# Shaping a nanobody against a DUF7674 domain-containing protein

The surface this nanobody covers is largely helical, mixing aromatic and aliphatic side chains with polar amides and arginines. It belongs to a DUF7674 domain-containing protein from Bacteroidota. All structures and binding outcomes here come from computation, not experiment.

Target sequence: MKNKIYDIPKAARYLAFRIPTIKTEILKLSAMRNFAAILQSIINYQHEILSGHKVEQLKVSIQAIGRIYVKGNTHIRYLIRNLYLRAQAFYADRCTNTEWILIQSYVPQKIKLISINLNK

Starting nanobody: EVQLVESGGGLVQPGGSLRLSCTASGMLSNILLMGWYRQAPGNQRELAATIFTDDDTYYADSVKGRFTISRDKNTVYLQMNSLKPEDTAVYYCHLFRFDSSLRLLSYWGQGTQVTVSS

Structure prediction before any mutation:
């Protein structure tokens, strides 16, 4: 059986597994069905890593978001497209060119295509 | 800092309408979105509606078609039509912004009570 649509609890369990540093906060927010707050926590986690210039430490968490976008319900996909991608754009001007290229290499192709459409 | 001041709650009969408003003041740079959450007695706070700075919107399935979020500068409104008893909750204004260190921060209003009862 192939159940491919993630709801908030399922997405949160996957994200908590892939981003163990903040798993307790992710699971707490999942119990509240607050996916926007889960994304806030992940955004801040990623921005802290980026502010320390440890860009390779972003790979797993960025790929995890990409997986949840592919597998998630309409609510989850909407928030990733509209909250997460917009939030990440705030950081683009604060990266070196090398850092930005590396970050973009972690972004799954599906999300990149959607980001291009949002910029139209 | 940021202050959110809500108004418009009250008691209404099923099928009625209410309009909530929330005015943001203080340090309002780098706003990402504003929105409304609600919390019914004994339940968790849940997202009801969001509006982004480009006026794109999002609605929870439970309110879609009945609620409309809109914005005029730093004031956000929630028009609530066809109200049902299950819409009874405290409604909280919410705002996401980035601080100067690019941390994404949440700001909340104090909440306004909406009661739908005959």
């Amino acid at each position: 059986m192939k159940n491919k649509i993630y709801d908030i609890p399922k997405a949160a369990r996957y994200l908590a597994f892939r981003i163990p540093t903040i798993k307790t906060e992710i699971l707490k927010l999942s119990a509240m069905r607050n996916f926007a707050a889960i994304l806030q926590s992940i955004i801040n986690y990623q921005h802290e890593i980026l502010s320390g210039h440890k860009v390779e430490q972003l790979k797993v968490s960025i790929q995890a978001i990409g997986r949840i976008y592919v597998k998630g319900n309409t609510h989850i996909r909407y928030l990733i497209r509209n909250l997460y991608l917009r939030a990440q754009a705030f950081y683009a001007d604060r990266c070196t060119n090398t850092e930005w290229i590396l970050i973009q290499s972690y972004v799954p192709q599906k999300i990149k295509l959607i980001s291009i459409n949002l910029n139209k | 800092e940021v202050q959110l001041v809500e108004s418009g709650g009250g008691l209404v009969q099923p099928g009625g309408s209410l309009r909530l408003s929330c005015t943001a003041s203080g340090m309002l740079s780098n706003i990402l979105l504003m929105g409304w959450y609600r919390q019914a007695p004994g339940n968790q706070r849940e997202l009801a509606a969001t509006i982004f700075t480009d006026d794109d919107t999002y609605y929870a399935d439970s309110v879609k078609g009945r609620f409309t979020i809109s914005r005029d500068k730093n004031t956000v409104y929630l028009q609530m039509n066809s109200l049902k008893p299950e819409d009874t909750a405290v409604y909280y204004c919410h705002l996401f912004r980035f601080d100067s260190s690019l941390r994404l921060l949440s700001y909340w209003g104090q909440g306004t009570q909406v009661t739908v009862s005959s």

Each chain is numbered sequentially, without an antibody numbering scheme. Mutations are always in the nanobody, whose binding loops are CDR1, CDR2 and CDR3. Each design is built on and compared with the best so far, called the working design.

## Thr57→Ser + Leu102→Ile + Leu104→Pro + Ser106→Ala

In CDR3, Leu102 rests against target Phe90, Tyr91 and Arg94. Leu104 packs against target Gln40 and Ile43, with backbone hydrogen bonds to Gln40 and Asn44. Ser106 also bonds to target Gln40, while Thr57 in CDR2 grazes target Tyr78.

The predicted binding call for this set is a large loss. No reliable pose emerges. Proline lacks a backbone NH and may disrupt the bonding at position 104, though its effect is not isolated.

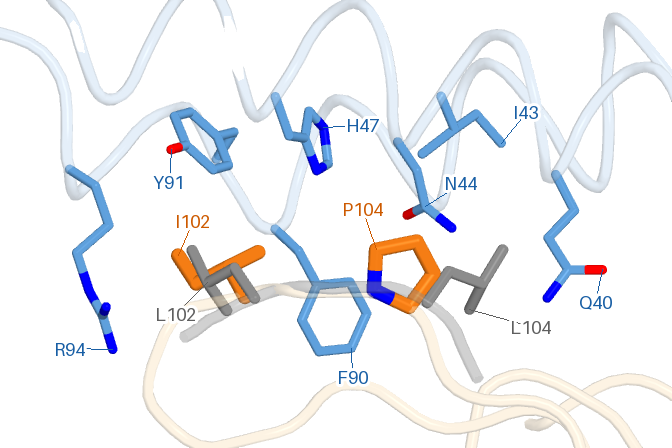
Leu104→Pro and Leu102→Ile overlaid on the earlier pose, with old side chains gray, new ones orange and target residues, including Gln40 and Phe90, blue. Dashes in these pictures mark polar contacts in a single prediction; only those that persist from model to model count as bonds in the text.

## Leu104→Ala

This mutation trims the side chain lying against target Gln40 and Ile43. Our calculations indicate that it strongly disfavors complex formation. The nanobody cannot be confidently placed. Alanine can make the same backbone bonds, so leucine's packing is probably what is missed.

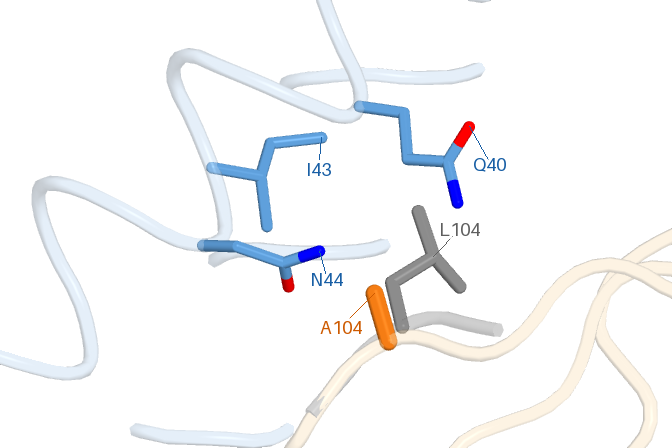
Leu104→Ala overlaid on the earlier pose beside target Gln40, Ile43 and Asn44.

## Leu102→Val + Leu104→Tyr + Leu105→Ile

The leucines facing target Phe90 and Ile43 change along with Leu105, which brushes target Gln40. All told, the variant is predicted to bind far more weakly. Its pose is uncertain, but tyrosine may be too bulky for the site Leu104 fills.

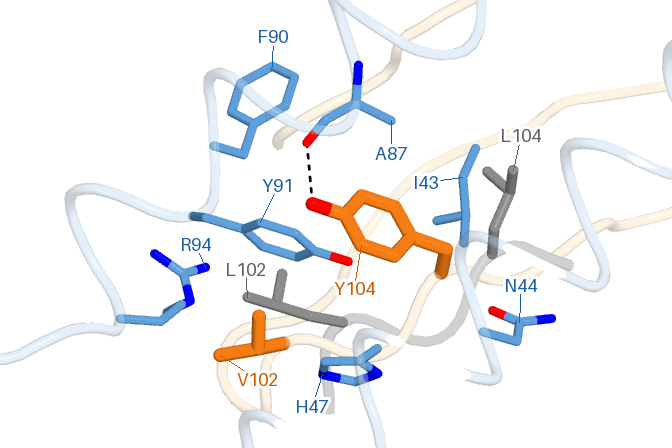
Leu104→Tyr and Leu102→Val with target Ile43, Asn44, Phe90 and Tyr91.

## Leu33→Val + Asp54→Trp + Thr57→Lys + Leu102→Tyr

Asp54 in CDR2 forms a salt bridge with target Arg86. Leu33 in CDR1 skims target Leu83, Thr57 skims target Tyr78, and Leu102 lies on the target's Phe90 patch. Taken as a set, the mutations appear to strongly disfavor modelled binding. With no dependable pose, contacts cannot identify the cause.

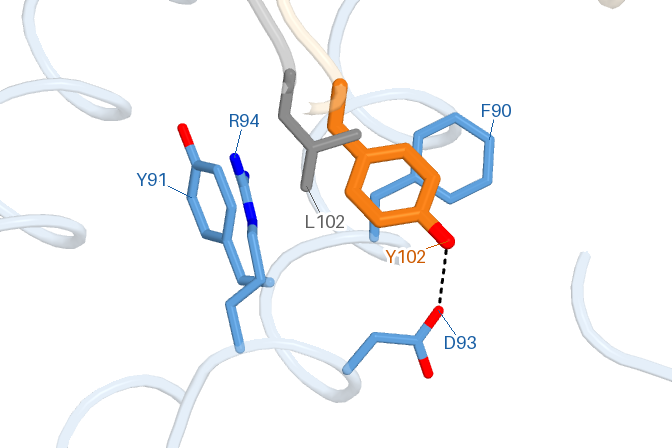
Leu102→Tyr with target Phe90, Tyr91, Asp93 and Arg94.

## Leu32→Arg + Leu102→Arg + Leu104→Trp + Leu105→Trp

Leu32 in CDR1 leans on target Arg86, and the three CDR3 leucines span the target from Phe90 to Gln40. Scored against the target, this variant shows a large loss in predicted affinity.

Arg102 gains a salt bridge to target Asp93, but the pose shifts. Trp104 lies on target Arg86, Ala87 and Phe90, and Arg32 brings a like charge close to target Arg86, which loses its bridge to binder Asp54. Repulsion and bulk may both contribute.

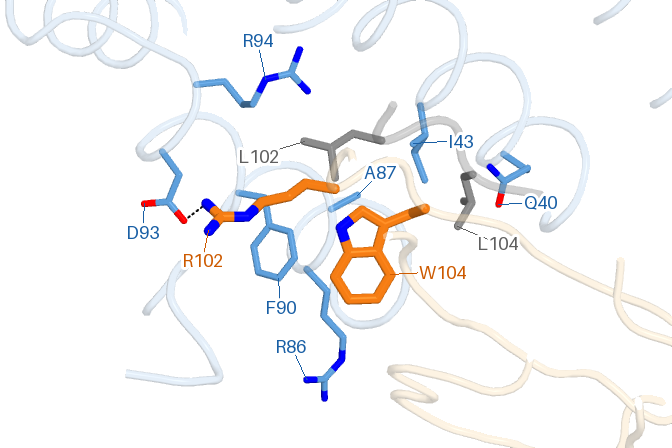
Leu104→Trp and Leu102→Arg with target Gln40, Arg86, Phe90 and Asp93.

## Leu102→Gly

This mutation removes the side chain touching target Phe90, Tyr91 and Arg94. The predicted binding call is a gain. Gly102 makes a backbone hydrogen bond to target Tyr91, suggesting that a small, flexible residue lets the loop settle against the helix. This becomes the working design.

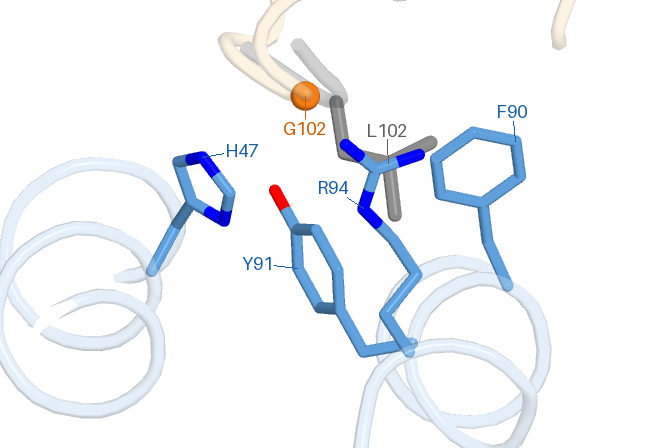
Leu102→Gly with target His47, Phe90, Tyr91 and Arg94.

## Phe52→Trp + Asp54→Glu + Tyr58→Leu + Leu104→Asp

In CDR2, Phe52 meets target Asn82 and Arg86, Asp54 pairs with that arginine, and Tyr58 bonds to target His75 while resting on Tyr78. Leu104 covers target Ile43. Our calculations indicate that the combination strongly disfavors complex formation. No convincing pose results, and placing a charge against isoleucine is one plausible cost.

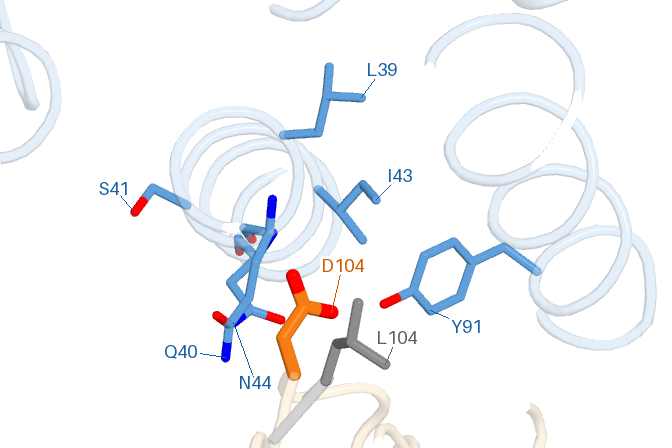
Leu104→Asp overlaid on the earlier pose near target Gln40, Ile43 and Asn44.

## Leu33→Ala

Leu33 makes only glancing contact with target Leu83. All told, the alanine variant is expected to bind more weakly. Ala33 has no lasting target contact. Since little direct contact is lost, leucine may also help support the binding loops.

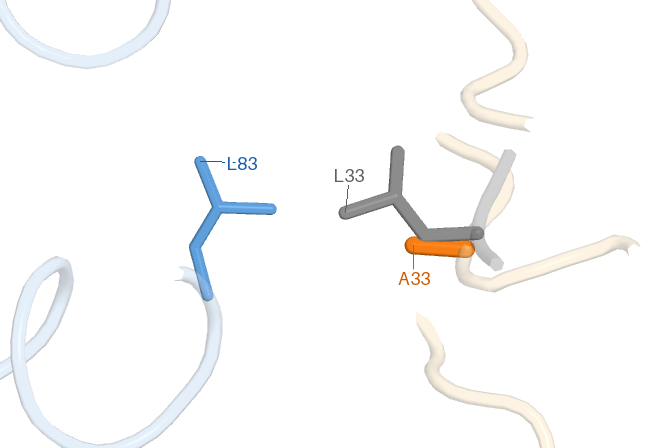
Leu33→Ala with target Leu83.

## Phe96→Leu

Phe96 in CDR3 sits against target Ala36, Gln40 and Leu83. Taken on its own, the mutation appears to strongly disfavor modelled binding. The pose is unresolved. Leucine is also hydrophobic, so the ring's size and shape probably matter.

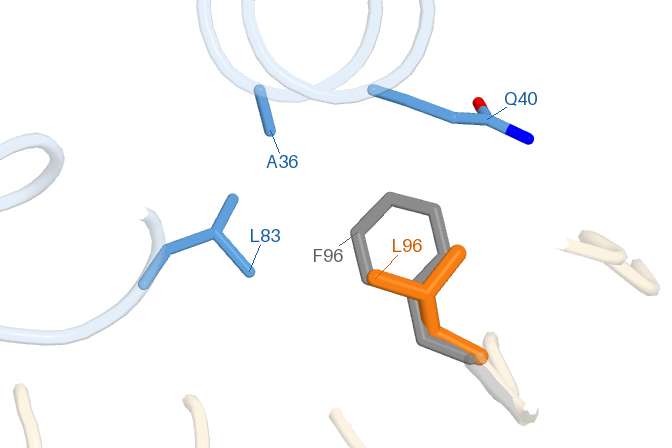
Phe96→Leu overlaid on the earlier pose beside target Ala36, Gln40 and Leu83.

## Asp54→Arg + Asp56→Tyr + Phe98→Gly + Arg103→Asn

Asp54 pairs with target Arg86, and Asp56 grazes target Asn82 and Arg86. In CDR3, Phe98 covers target Ala87, Phe90 and Tyr91, while Arg103 lies along target Asn44. Scored against the target, this variant shows a large loss in computed affinity. No trustworthy pose remains. Removing the Phe98 ring and putting a positive charge near target Arg86 are both possible causes.

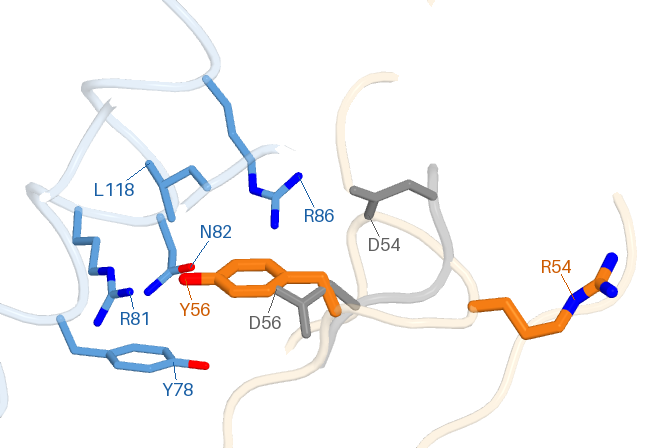
Asp56→Tyr and Asp54→Arg overlaid on the earlier pose near target Tyr78, Asn82 and Arg86.

## Phe52→Tyr + Tyr58→Val + Arg103→Gln + Leu104→Asn

The two CDR2 rings contact target His75, Tyr78, Asn82 and Arg86, and the CDR3 pair contacts target Gln40, Ile43 and Asn44. The predicted binding call is a large loss. The complex has no clear geometry, and packing may suffer in both loops.

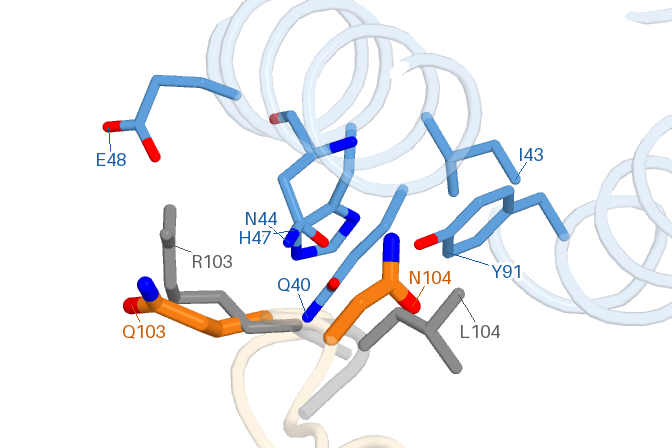
Leu104→Asn and Arg103→Gln overlaid on the earlier pose near target Gln40, Ile43 and Asn44.

## Thr53→Gly + Asp99→Ser + Leu105→Lys

Neither Thr53 in CDR2 nor Asp99 in CDR3 steadily touches the target, and Leu105 only brushes target Gln40. Our calculations indicate that these mutations disfavor complex formation. The new residues engage the target just as little, so contacts do not explain the result.

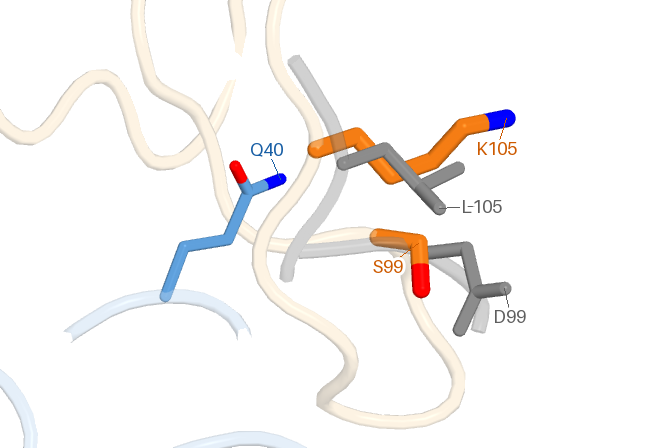
Leu105→Lys and Asp99→Ser with target Gln40.

## Leu104→Asn

An amide of similar size replaces the leucine against target Gln40 and Ile43. All told, this variant is predicted to bind far more weakly. It finds no reliable pose. Together with Leu104→Ala, this suggests that the site needs both sufficient size and nonpolar character.

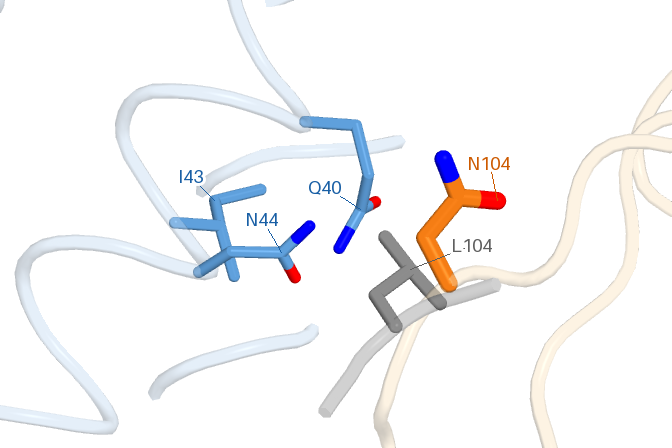
Leu104→Asn with target Gln40, Ile43 and Asn44.

## Leu32→Ile + Thr53→Gly + Asp56→Asn + Leu105→Lys

Leu32 now rests on target Leu83 and Arg86, and Thr53 has no steady target partner. Asp56 grazes target Asn82 and Arg86, and Leu105 grazes target Gln40. Taken together, the mutations appear to favor modelled binding, and all four enter the working design.

Asn56 hydrogen-bonds to target Asn82, while the other three positions contact the target as before. Binder Phe52 gains packing against target Leu83, and binder Ser100 loses a backbone bond to target Arg94. Gly53 and Lys105 also occur in an earlier, less favorable design, so Asn56 or Ile32 may supply the gain, but neither is tested alone.

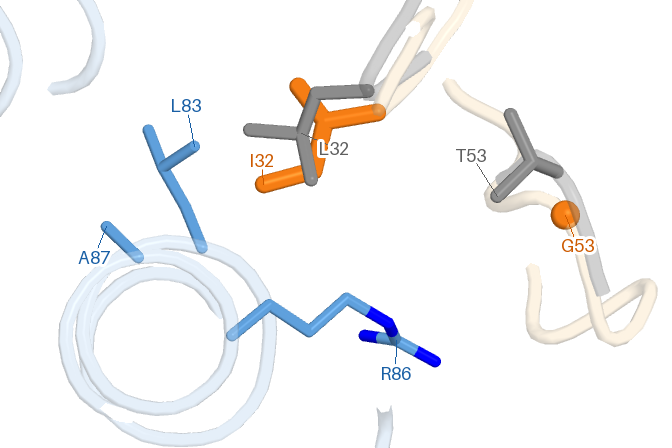
Leu32→Ile and Thr53→Gly with target Leu83, Arg86 and Ala87.

## Asn56→Asp + Phe98→Tyr + Leu104→Trp

Asn56 bonds to target Asn82, Phe98 covers target Ala87 and Phe90, and Leu104 meets target Gln40, Ile43 and Asn44. Scored against the target, this variant shows a large loss in predicted affinity. Its placement is uncertain. Tryptophan may fit poorly at position 104, although the other mutations could contribute.

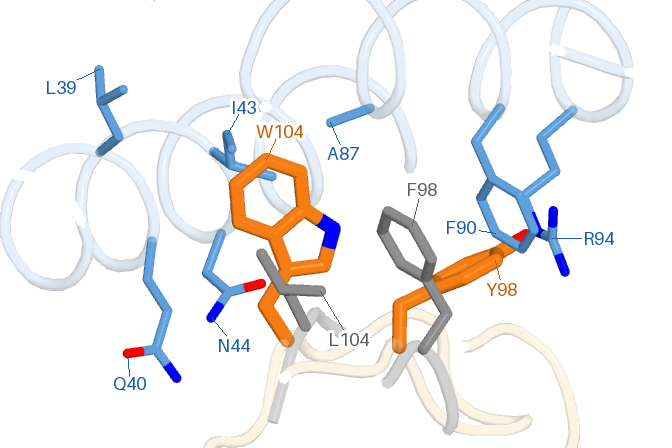
Leu104→Trp and Phe98→Tyr overlaid on the earlier pose near target Gln40, Ile43, Ala87 and Phe90.

## Phe96→Pro

Proline replaces the ring lying against target Ala36, Gln40 and Leu83. The predicted binding call is a large loss. Pro96 scarcely reaches target Leu83, and the pose shifts. Some contacts form elsewhere, but binder Asn30 leaves target Phe90, and binder Phe52 leaves target Leu83 and Arg86. Phe96 thus seems to help position the whole nanobody.

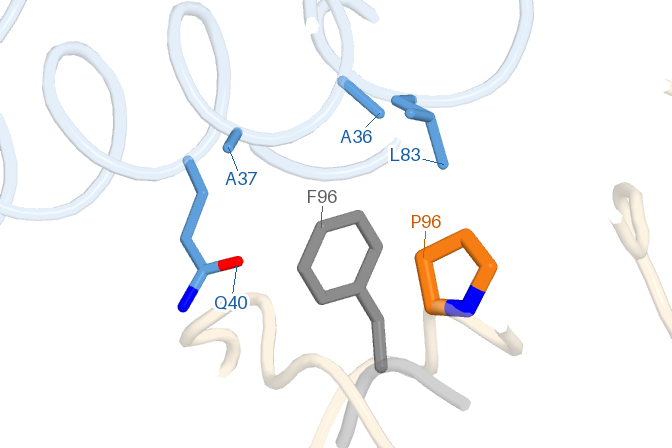
Phe96→Pro with target Ala36, Ala37, Gln40 and Leu83.

## Lys105→Asn

Lys105 just reaches target Gln40. Our calculations indicate that the mutation is roughly neutral toward complex formation. Asn105 makes the same marginal contact, which probably explains the tolerance. The working design keeps lysine.

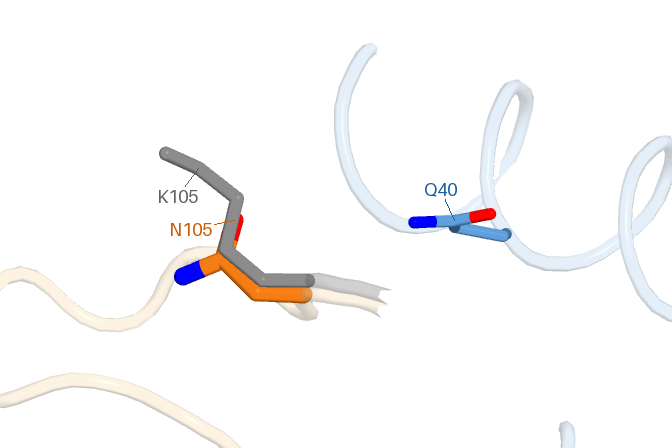
Lys105→Asn with target Gln40.

## Asn30→Val + Thr50→Ala + Asp54→Phe

Asn30 in CDR1 touches target Phe90, Thr50 in CDR2 touches target Tyr78, and Asp54 bridges to target Arg86. All told, this variant is predicted to bind more strongly, and it becomes the working design.

Val30 and Ala50 keep the same partners, whereas Phe54 has no steady target contact. Binder Leu33 gains target Tyr78, binder Ile32 loses target Arg86, and binder Phe52 loses target Asn82 and Leu83. Nonpolar side chains may suit the two target rings better, but no mutation can be credited alone. The salt bridge appears dispensable in this setting.

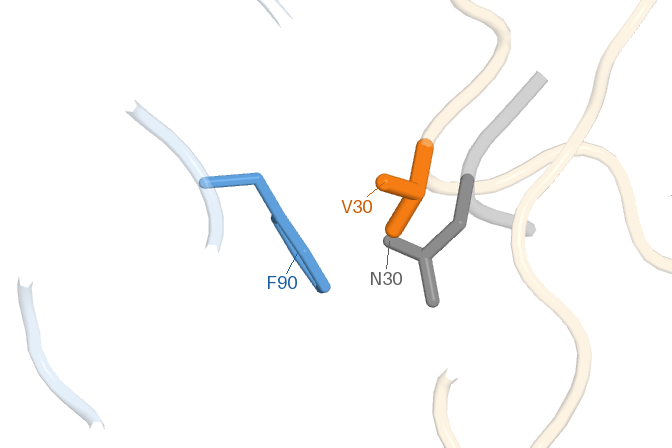
Asn30→Val with target Phe90.

## The resulting nanobody

The best design overall carries Asn30→Val + Leu32→Ile + Thr50→Ala + Thr53→Gly + Asp54→Phe + Asp56→Asn + Leu102→Gly + Leu105→Lys. It is predicted to bind far better than the starting nanobody, through a confidently modelled interface.

Final sequence: EVQLVESGGGLVQPGGSLRLSCTASGMLSVIILMGWYRQAPGNQRELAAAIFGFDNTYYADSVKGRFTISRDKNTVYLQMNSLKPEDTAVYYCHLFRFDSSGRLKSYWGQGTQVTVSS

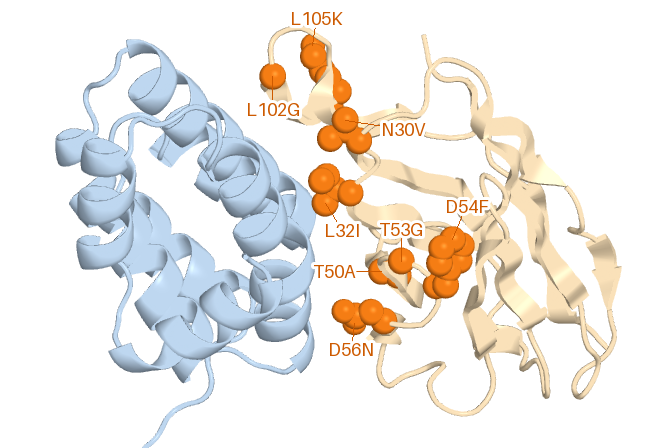
The final complex, with the target pale blue, the nanobody pale orange and side chains that differ from the start as orange spheres.

## What this target wants

The predictions favor a hydrophobic CDR3 core, with Phe96 against target Ala36, Gln40 and Leu83, and Leu104 against target Gln40 and Ile43 while its backbone bonds to Gln40 and Asn44. Single mutations support both residues, as well as glycine at 102 and leucine over alanine at 33.

The evidence elsewhere comes from combinations. Favored designs keep the rings of Phe98 on target Ala87 and Phe90, Phe52 on target Arg86, and Tyr58 on target His75 and Tyr78. The best also offers a neutral amide at 56 to target Asn82, and small nonpolar residues at 30 and 50 to target Phe90 and Tyr78.

The predictions argue against removing the Phe96 ring or making position 104 small or polar. Less directly, they discourage bulky aromatics at 104 and positive charge beside target Arg86.